The target is a peptidase A2 domain-containing protein from Candidatus Gottesmanbacteria.

Target sequence: MYTFPYENKRIKEGVIPNPRISLKVHLQSGPVWIRFLVDSGADVTTLPFYPYAELVNFKKNPKEKITIGGIENKGVSGYPFSLNAELKGYKFSLRGYFINSLIEPLLGRLDIWKLFSLTFNNKKLRTEFTPIVG

Starting binder sequence: SLFDDDDDSPAELQRKADRGMAIVRRRIAGDSSEPARLTRRQMAAIEQIRPDSPENVRKLRAHFILLKEQVELLFGLDLDAELLQ

The predicted pose of the binder on its target:
Amino acid sequence: MYTFPYENKRIKEGVIPNPRISLKVHLQSGPVWIRFLVDSGADVTTLPFYPYAELVNFKKNPKEKITIGGIENKGVSGYPFSLNAELKGYKFSLRGYFINSLIEPLLGRLDIWKLFSLTFNNKKLRTEFTPIVG
Amino acid sequence: SLFDDDDDSPAELQRKADRGMAIVRRRIAGDSSEPARLTRRQMAAIEQIRPDSPENVRKLRAHFILLKEQVELLFGLDLDAELLQ
């Protein structure tokens, strides 16, 4: 079982849990850590182009462009990525889209929910990732 | 987050990045761990970016945002708070 303590997020009503996790992402330039909000409402993982596309020297392919709905009312343009990632040493491929929006990185269900059982433990104030065996 | 808001001129951005990197170098002085080596590589990349075009200003800002995130994550260093002093 891998765990990540909740961060804190200030909103006008006060402070709420912010269930972000860090993944080690392997790039040609070397490994980096990227912090994602765990988002059960997201089908796929998204990264904003700015600043994260600078890490990968990403080239937009117009034929791979899609519109991702449910972000900023109108939807946003996105381009696919596949990156080698580690969750506290557990290695996997992470698929998602770079998007033309300044929202934070979102960790979606694709690739993740077949690998881990997820628990939001509000007593211990942490997210828990338990590998699915078999 | 608050780290993305930037009305700085190119020269102000470069001074802020240079000052930020000096703070980071002091924090990781003598540290030979993988996190410290990766952070030094990131700072070396920042040093090569000359903010002499709109593209390079965006690139410098992007790499500096990423440096701030890395050092907070890896070393608990709140670089924006340090830069306010």
């Amino acid at each position: 079982m891998y765990t990540f303590p909740y961060e804190n997020k200030r909103i006008k009503e006060g402070v709420i849990p912010n269930p972000r996790i860090s993944l080690k992402v392997h790039l040609q330039s070397g490994p980096v850590w990227i912090r994602f909000l765990v988002d059960s409402g997201a089908d796929v993982t998204t990264l904003p182009f700015y600043p994260y596309a600078e890490l990968v020297n990403f080239k937009k392919n117009p034929k791979e462009k899609i519109t991702i709905g449910g972000i900023e009312n109108k939807g946003v343009s996105g381009y696919p990525f596949s990156l080698n990632a580690e969750l506290k040493g557990y290695k996997f491929s992470l698929r998602g889209y770079f998007i033309n929006s300044l929202i934070e990185p979102l960790l979606g269900r694709l690739d993740i929910w077949k690998l881990f059982s997820l628990t939001f433990n509000n007593k211990k104030l942490r997210t828990e990732f338990t590998p699915i065996v078999g | 987050s608050l780290f993305d808001d930037d009305d700085d001129s190119p020269a102000e951005l470069q001074r802020k990045a240079d000052r930020g990197m000096a703070i980071v170098r002091r924090r990781i002085a003598g540290d030979s761990s993988e996190p410290a080596r990766l952070t030094r590589r990131q700072m070396a990349a920042i040093e090569q970016i000359r903010p002499d075009s709109p593209e390079n200003v965006r690139k410098l800002r992007a790499h500096f945002i990423l440096l701030k995130e890395q050092v907070e994550l890896l070393f608990g260093l709140d670089l924006d708070a340090e830069l306010l002093q």

All structures and binding outcomes here rest on computed predictions, not measurements.

## Variant 1: position 41

With histidine in place of Arg41, the binder is predicted to bind far more weakly than the starting design, the first template. Arg41, in the binder's second helix, only grazes the target's Ser29, Gly30 and Pro31. Such marginal contact does not explain why the variant has no reliable pose.

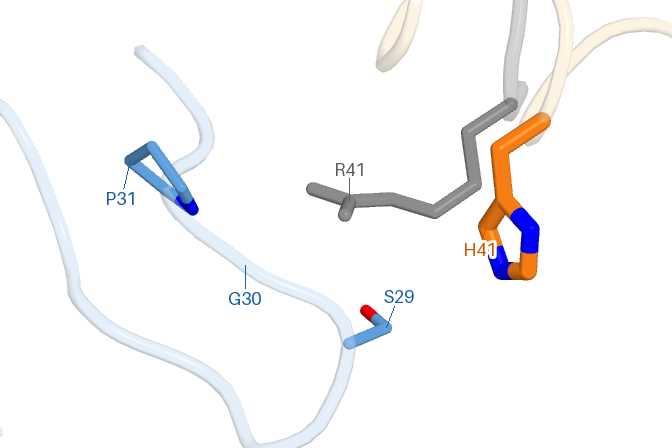
Histidine in place of Arg41 near the target's Ser29, Gly30 and Pro31, with the old side chain gray, the new one orange and target residues blue. In every panel, a dashed line is a polar contact in that particular model; the text counts only contacts that most of the models share.

## Variant 2: position 63

Once tyrosine stands in place of His63, the binder is expected to grip far more loosely than the template. His63, in the third helix, just brushes the target's Glu54. The variant cannot be placed with confidence, and the cause is unclear.

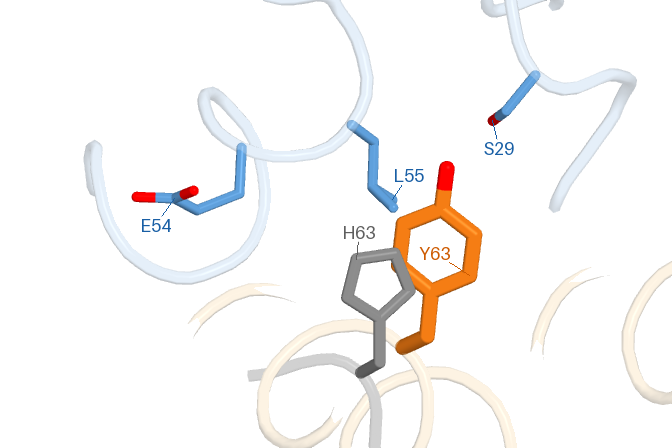
Tyrosine in place of His63, with the target's Ser29, Glu54 and Leu55.

## Variant 3: positions 20, 59, 63 and 72

Alanine in place of Gly20, arginine in place of Lys59, tryptophan in place of His63 and proline in place of Glu72 together give a looser predicted binder. Trp63 packs against the target's Leu55, so a large ring can fit here, while the other new residues make no lasting contact. The binder's Leu66 leaves the target's Pro51, and its Glu69 trades a hydrogen bond to Tyr52 for a salt bridge to Arg35. Proline may distort the third helix, but its effect is not isolated.

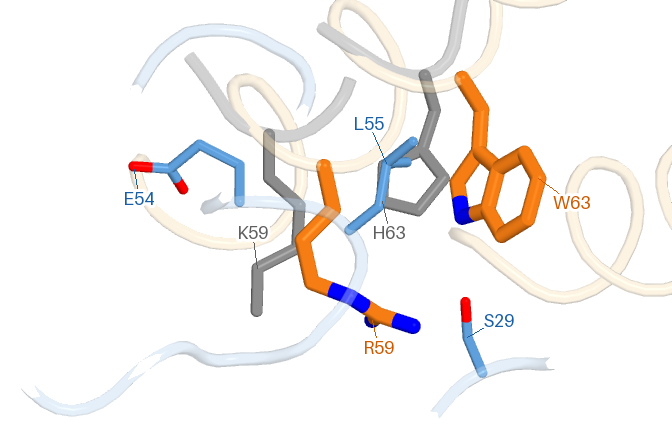
Tryptophan in place of His63 and arginine in place of Lys59, with the target's Ser29, Glu54 and Leu55.

## Variant 4: positions 48, 59, 63 and 72

With alanine in place of Gln48, arginine in place of Lys59, tyrosine in place of His63 and proline in place of Glu72, the modelled complex is far weaker than the template's. None of the original residues makes firm contact, yet no dependable pose remains. Tyr63, already unfavorable alone, could be sufficient cause.

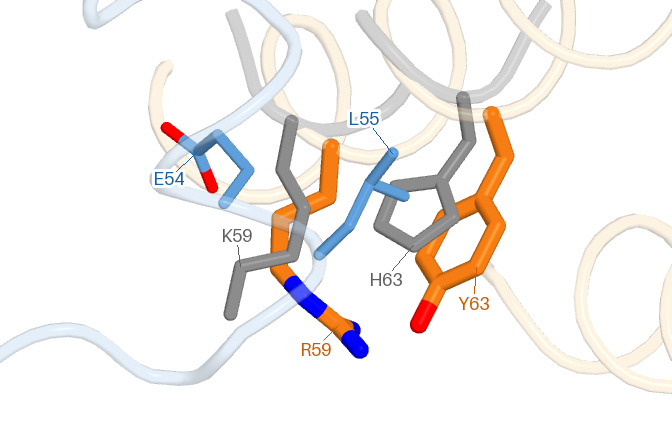
Tyrosine in place of His63 and arginine in place of Lys59, with the target's Glu54 and Leu55.

## Variant 5: positions 41, 58, 61 and 66

With lysine in place of Arg41, methionine in place of Arg58, glutamine in place of Arg61 and glycine in place of Leu66, the binder likely ranks far below the template. Its pose is uncertain. In the template, Arg61 lies against the target's Tyr50, and Leu66 against Pro51, Tyr52 and Leu55. Glycine removes that hydrophobic cover and tends to destabilize helices, making it a plausible contributor.

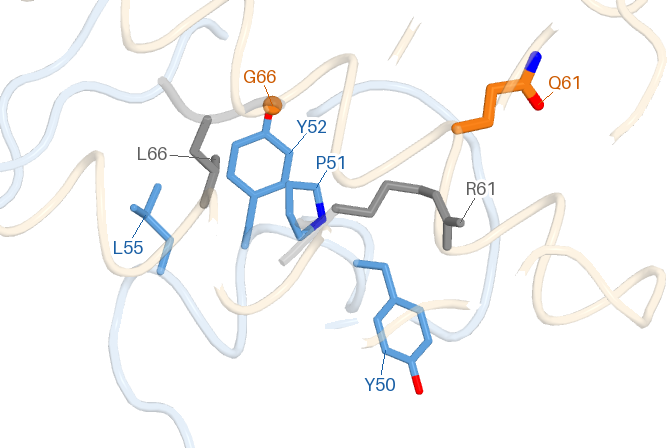
Glycine in place of Leu66 and glutamine in place of Arg61, with the target's Tyr50, Pro51, Tyr52 and Leu55.

## Variant 6: position 34

Tyrosine in place of Glu34 enhances predicted affinity, and this variant becomes the template. Glu34, in the second helix, forms a salt bridge with the target's Lys24. Tyrosine instead rests on the target's Gly30 and Pro31 and hydrogen-bonds to their backbone, which probably suits a ring with a polar tip.

The pose also shifts. The binder's Leu38 moves from Pro31 to Val32, its Arg41 bonds to the Leu55 backbone and its Arg58 meets Leu102, while its Ala62 stops packing against Tyr50 and Glu54.

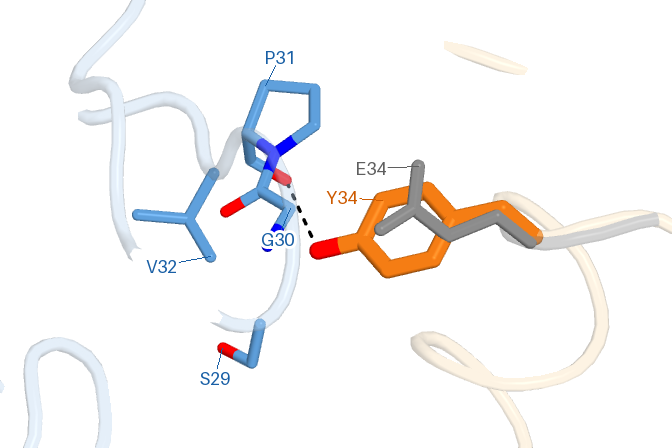
Tyrosine in place of Glu34, with the target's Ser29, Gly30, Pro31 and Val32 and the old binder overlaid on the new pose.

## Variant 7: position 3

With tyrosine in place of Phe3, the binder is predicted to track the template closely. Phe3, in the N-terminal loop, only skims the target's Tyr50, Leu102 and Ile103, and tyrosine finds no stable partner. The binder's Arg41 and Gln70 lose hydrogen bonds to the target backbone at no evident cost. The edit is not kept.

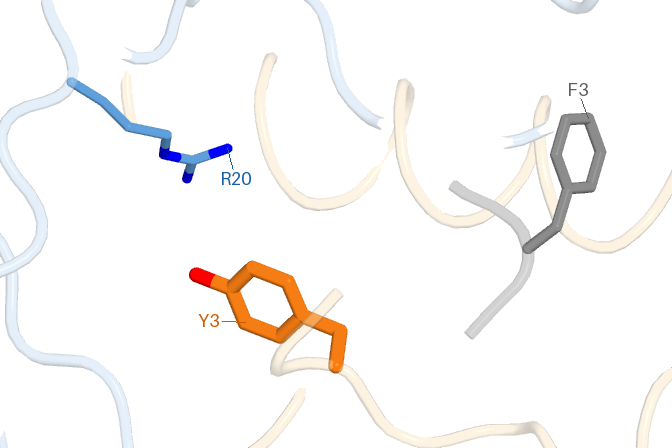
Tyrosine in place of Phe3, with the target's Arg20 and the old binder overlaid on the new pose.

## Variant 8: positions 2, 3, 18 and 34

Once alanine is in place of Leu2, tyrosine in place of Phe3, asparagine in place of Asp18 and glutamate in place of Tyr34, the modelled grip loosens. Positions 2, 3 and 18 have little or no contact before or after. Glu34 recovers its salt bridge to the target's Lys24, and contacts of the starting pose return. Losing the ring against the target's Gly30 and Pro31 is the likeliest cause.

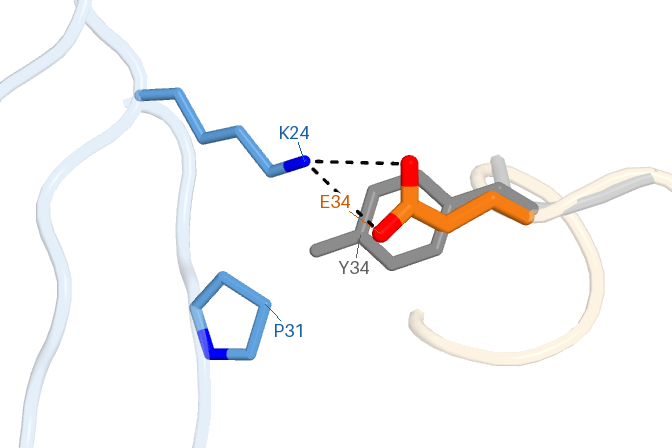
Glutamate in place of Tyr34, with the target's Lys24 and Pro31 and the old binder overlaid on the new pose.

## Variant 9: positions 2, 3, 41 and 74

Tyrosine in place of Leu2, alanine in place of Phe3, phenylalanine in place of Arg41 and phenylalanine in place of Leu74 likely make a far looser binder. No trustworthy pose emerges. Phenylalanine cannot reproduce the Arg41 side chain's polar chemistry near the target's Leu55 backbone, and it changes the shape that Leu74 presents to the target's Trp33. Their effects cannot be separated.

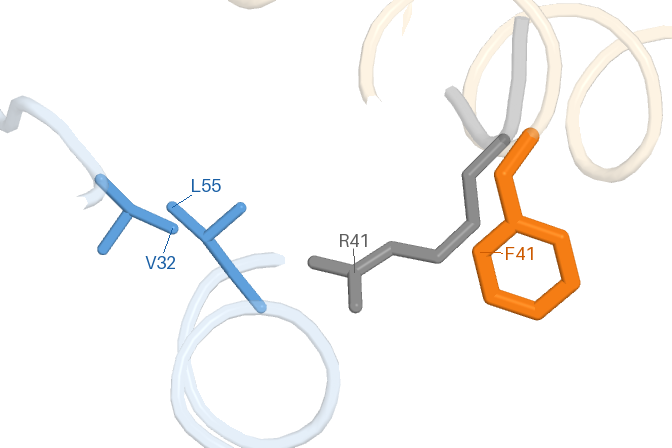
Phenylalanine in place of Arg41, with the target's Val32 and Leu55 and the variant overlaid on the earlier pose.

## Variant 10: position 73

With lysine in place of Leu73, the modelled complex is far tighter, and this variant becomes the template. Both side chains pack against the target's Trp33 from the third helix. Lysine may suit it better because its hydrocarbon stem can lie along the ring while its charge meets the aromatic face or water.

The pose shifts too, so the gain may not be local. The binder's Tyr34 reaches the target's Ser29, and its Asp4 replaces Glu69 as the salt-bridge partner of the target's Arg20, though it also nears the like-charged Glu7.

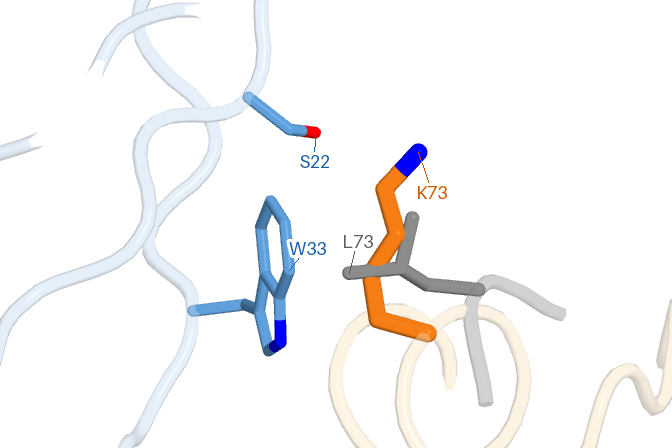
Lysine in place of Leu73, with the target's Ser22 and Trp33.

## Variant 11: position 34

With glutamate in place of Tyr34, the binder likely ranks far below the template. Tyrosine covers the target's Ser29, Gly30 and Pro31 and bonds to the Pro31 backbone, whereas glutamate merely grazes Ser29. Made alone, this reversal supports the value of the tyrosine.

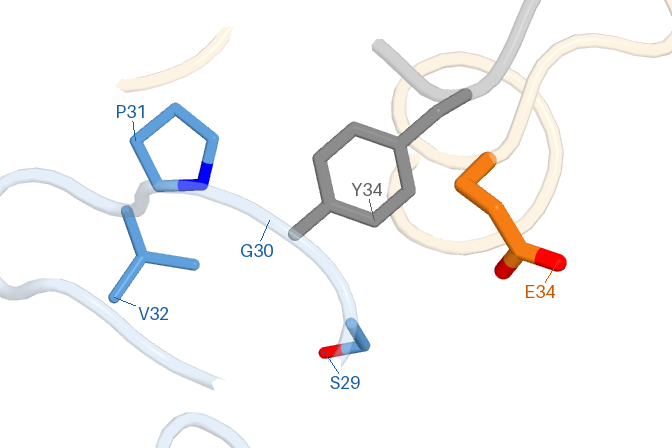
Glutamate in place of Tyr34, with the target's Ser29, Gly30, Pro31 and Val32.

## Variant 12: position 3

Tyrosine in place of Phe3 is again about neutral for predicted affinity and is not kept. Phe3 now has no lasting contact, and tyrosine only brushes the target's Asn8 and Arg20. The binder's Asp4 loses its salt bridge to Arg20, suggesting that this loop contributes little.

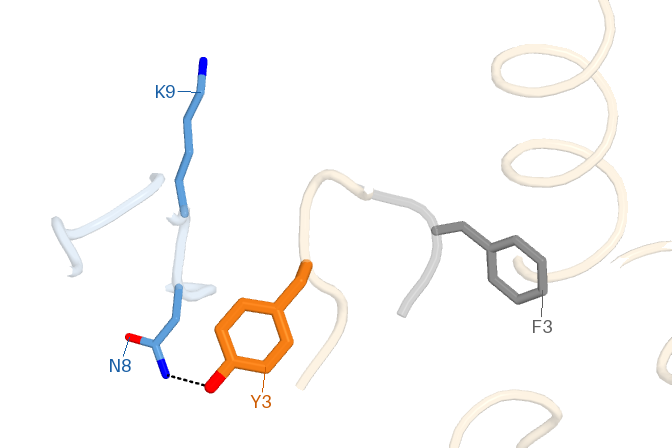
Tyrosine in place of Phe3, with the target's Asn8 and Lys9 and the old binder overlaid on the new pose.

## Variant 13: position 72

With arginine in place of Glu72, the binder is expected to perform much like the template, which is retained. Glutamate has no stable partner and arginine only skims the target's Ser22, which may explain why the charge reversal matters so little.

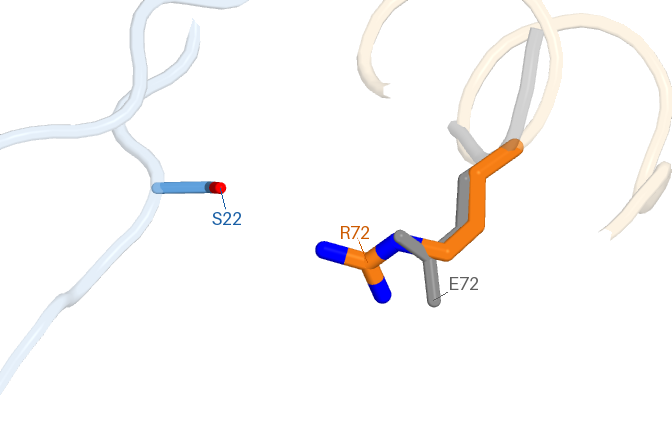
Arginine in place of Glu72, with the target's Ser22.

## Variant 14: positions 59, 68, 69 and 73

Once arginine is in place of Lys59, leucine in place of Lys68, methionine in place of Glu69 and leucine in place of Lys73, the predicted grip is far looser. The pose is unresolved. In the template, Glu69 hydrogen-bonds to the target's Ser22 and lies against Trp33 and Arg35. Methionine lacks that carboxylate, and Leu73 undoes an earlier gain, so both may contribute.

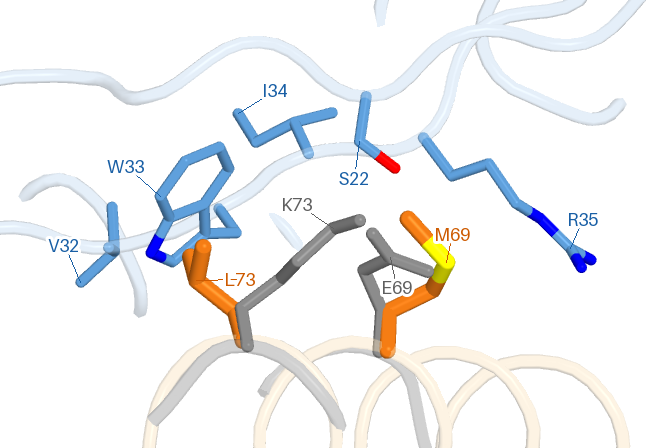
Methionine in place of Glu69 and leucine in place of Lys73, with the target's Ser22, Val32, Trp33, Ile34 and Arg35 and the variant overlaid on the earlier pose.

## Variant 15: positions 41, 59, 73 and 74

Lysine in place of Arg41, proline in place of Lys59, isoleucine in place of Lys73 and methionine in place of Leu74 likely make a far looser binder. It has no convincing pose. Proline may disturb the helix where Lys59 meets the target's Tyr50 and Leu102, and isoleucine removes the charge beside the target's Trp33. Neither effect is isolated.

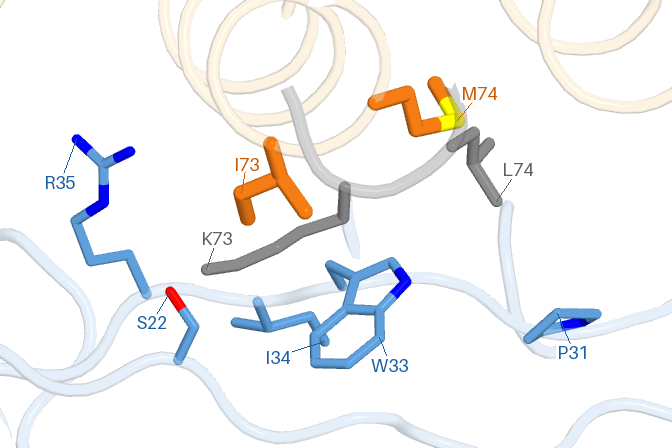
Isoleucine in place of Lys73 and methionine in place of Leu74, with the target's Ser22, Pro31, Trp33, Ile34 and Arg35.

## Variant 16: positions 59, 62, 72 and 74

With arginine in place of Lys59, leucine in place of Ala62, arginine in place of Glu72 and histidine in place of Leu74, the modelled complex is tighter. All four edits enter the template.

Ala62 hardly reaches the target's Pro51, whereas leucine packs against its Pro48 and Leu102. His74 turns light contact with the target's Pro31 and Trp33 into close packing and bonds to the Pro31 backbone. Arg59 keeps lysine's contacts with Tyr50 and Leu102, while Arg72 sits near the like-charged Arg35 of the target. Leu62 and His74 are plausible sources of the gain, but neither is tested alone.

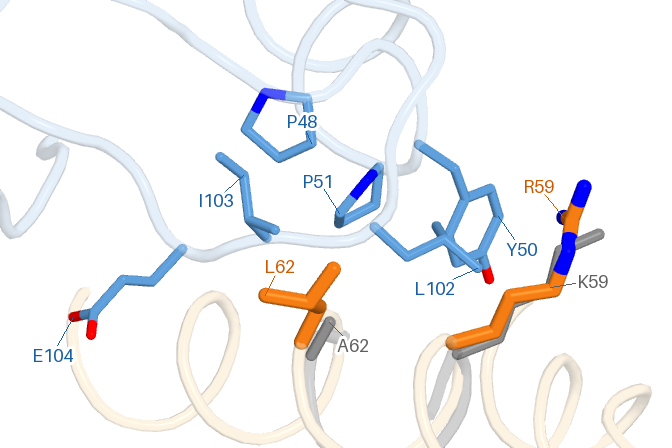
Leucine in place of Ala62 and arginine in place of Lys59, with the target's Pro48, Tyr50, Pro51, Leu102, Ile103 and Glu104.

## Variant 17: positions 7, 34, 66 and 70

With tryptophan in place of Asp7, histidine in place of Tyr34, tyrosine in place of Leu66 and methionine in place of Gln70, the binder likely ranks far below the template. No reliable pose is found. Histidine may fall short of the target's Gly30 and Pro31, tyrosine may crowd its Pro51, Tyr52 and Leu55, and methionine lacks the amide that Gln70 offers the Trp33 backbone. Any of these could matter.

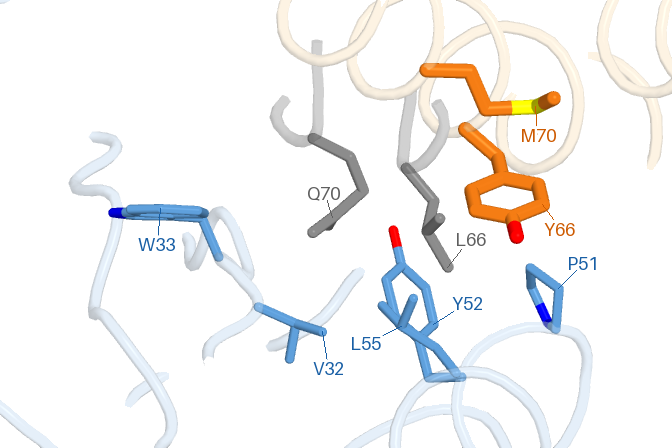
Tyrosine in place of Leu66 and methionine in place of Gln70, with the target's Val32, Trp33, Pro51, Tyr52 and Leu55.

## Variant 18: position 69

Serine in place of Glu69 greatly reduces predicted affinity. Glutamate bonds to the target's Ser22 and packs against Trp33 and Arg35, but serine, apparently too short, only grazes the latter pair. The binder's Leu38 also leaves Val32, and its His74 loses the bond to Pro31, suggesting that Glu69 steadies the wider interface.

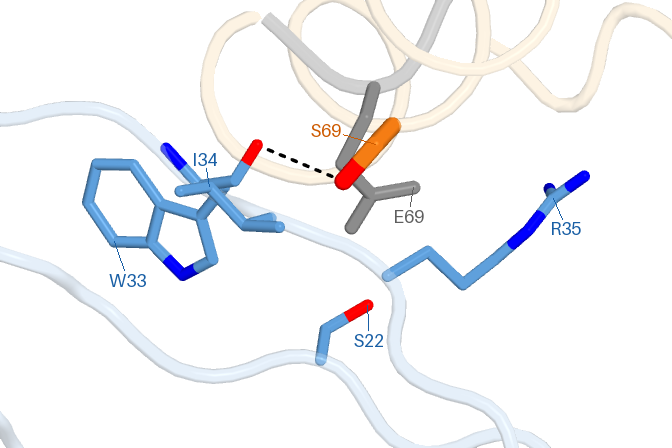
Serine in place of Glu69, with the target's Ser22, Trp33, Ile34 and Arg35.

## What the predictions favor

Variant 16 is the best design overall and is predicted to bind far more tightly than the start. It carries the new residues Tyr34, Arg59, Leu62, Arg72, Lys73 and His74.

Final binder sequence: SLFDDDDDSPAELQRKADRGMAIVRRRIAGDSSYPARLTRRQMAAIEQIRPDSPENVRRLRLHFILLKEQVRKHFGLDLDAELLQ

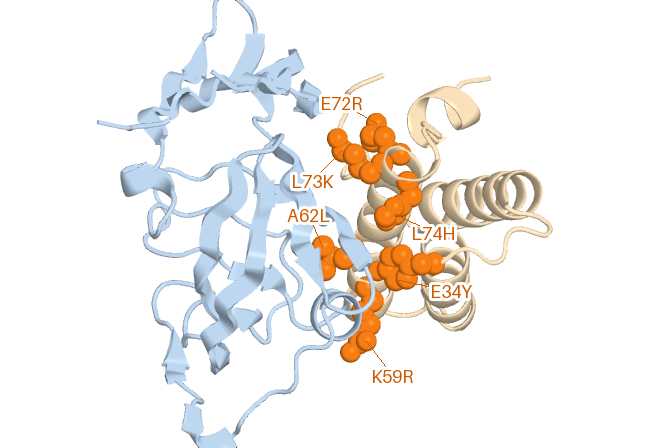
The final complex, with the target pale blue, the binder pale orange and side chains that differ from the start as orange spheres.

Along the target's stretch from Ser29 to Arg35, the predictions favor side chains that combine packing with polar chemistry. Single edits support tyrosine at binder position 34 against Gly30 and Pro31, lysine at 73 against Trp33, and glutamate at 69 reaching Ser22. The binder's Gln70 and His74 add hydrogen bonds to the target backbone, though their individual worth is untested.

On the target's patch of Pro48, Tyr50, Pro51, Tyr52, Leu55 and Leu102, the favored design places leucines at binder positions 62 and 66, a long basic side chain at 59 and histidine at 63. Its Arg41 pairs with the target's Glu54, and every variant that replaces this arginine fares far worse.

The predictions argue against glutamate at binder position 34, histidine at 41, tyrosine at 63 and serine at 69. On evidence that includes combined edits, they also disfavor aliphatic residues at 73, glycine or tyrosine at 66, and proline within the third helix.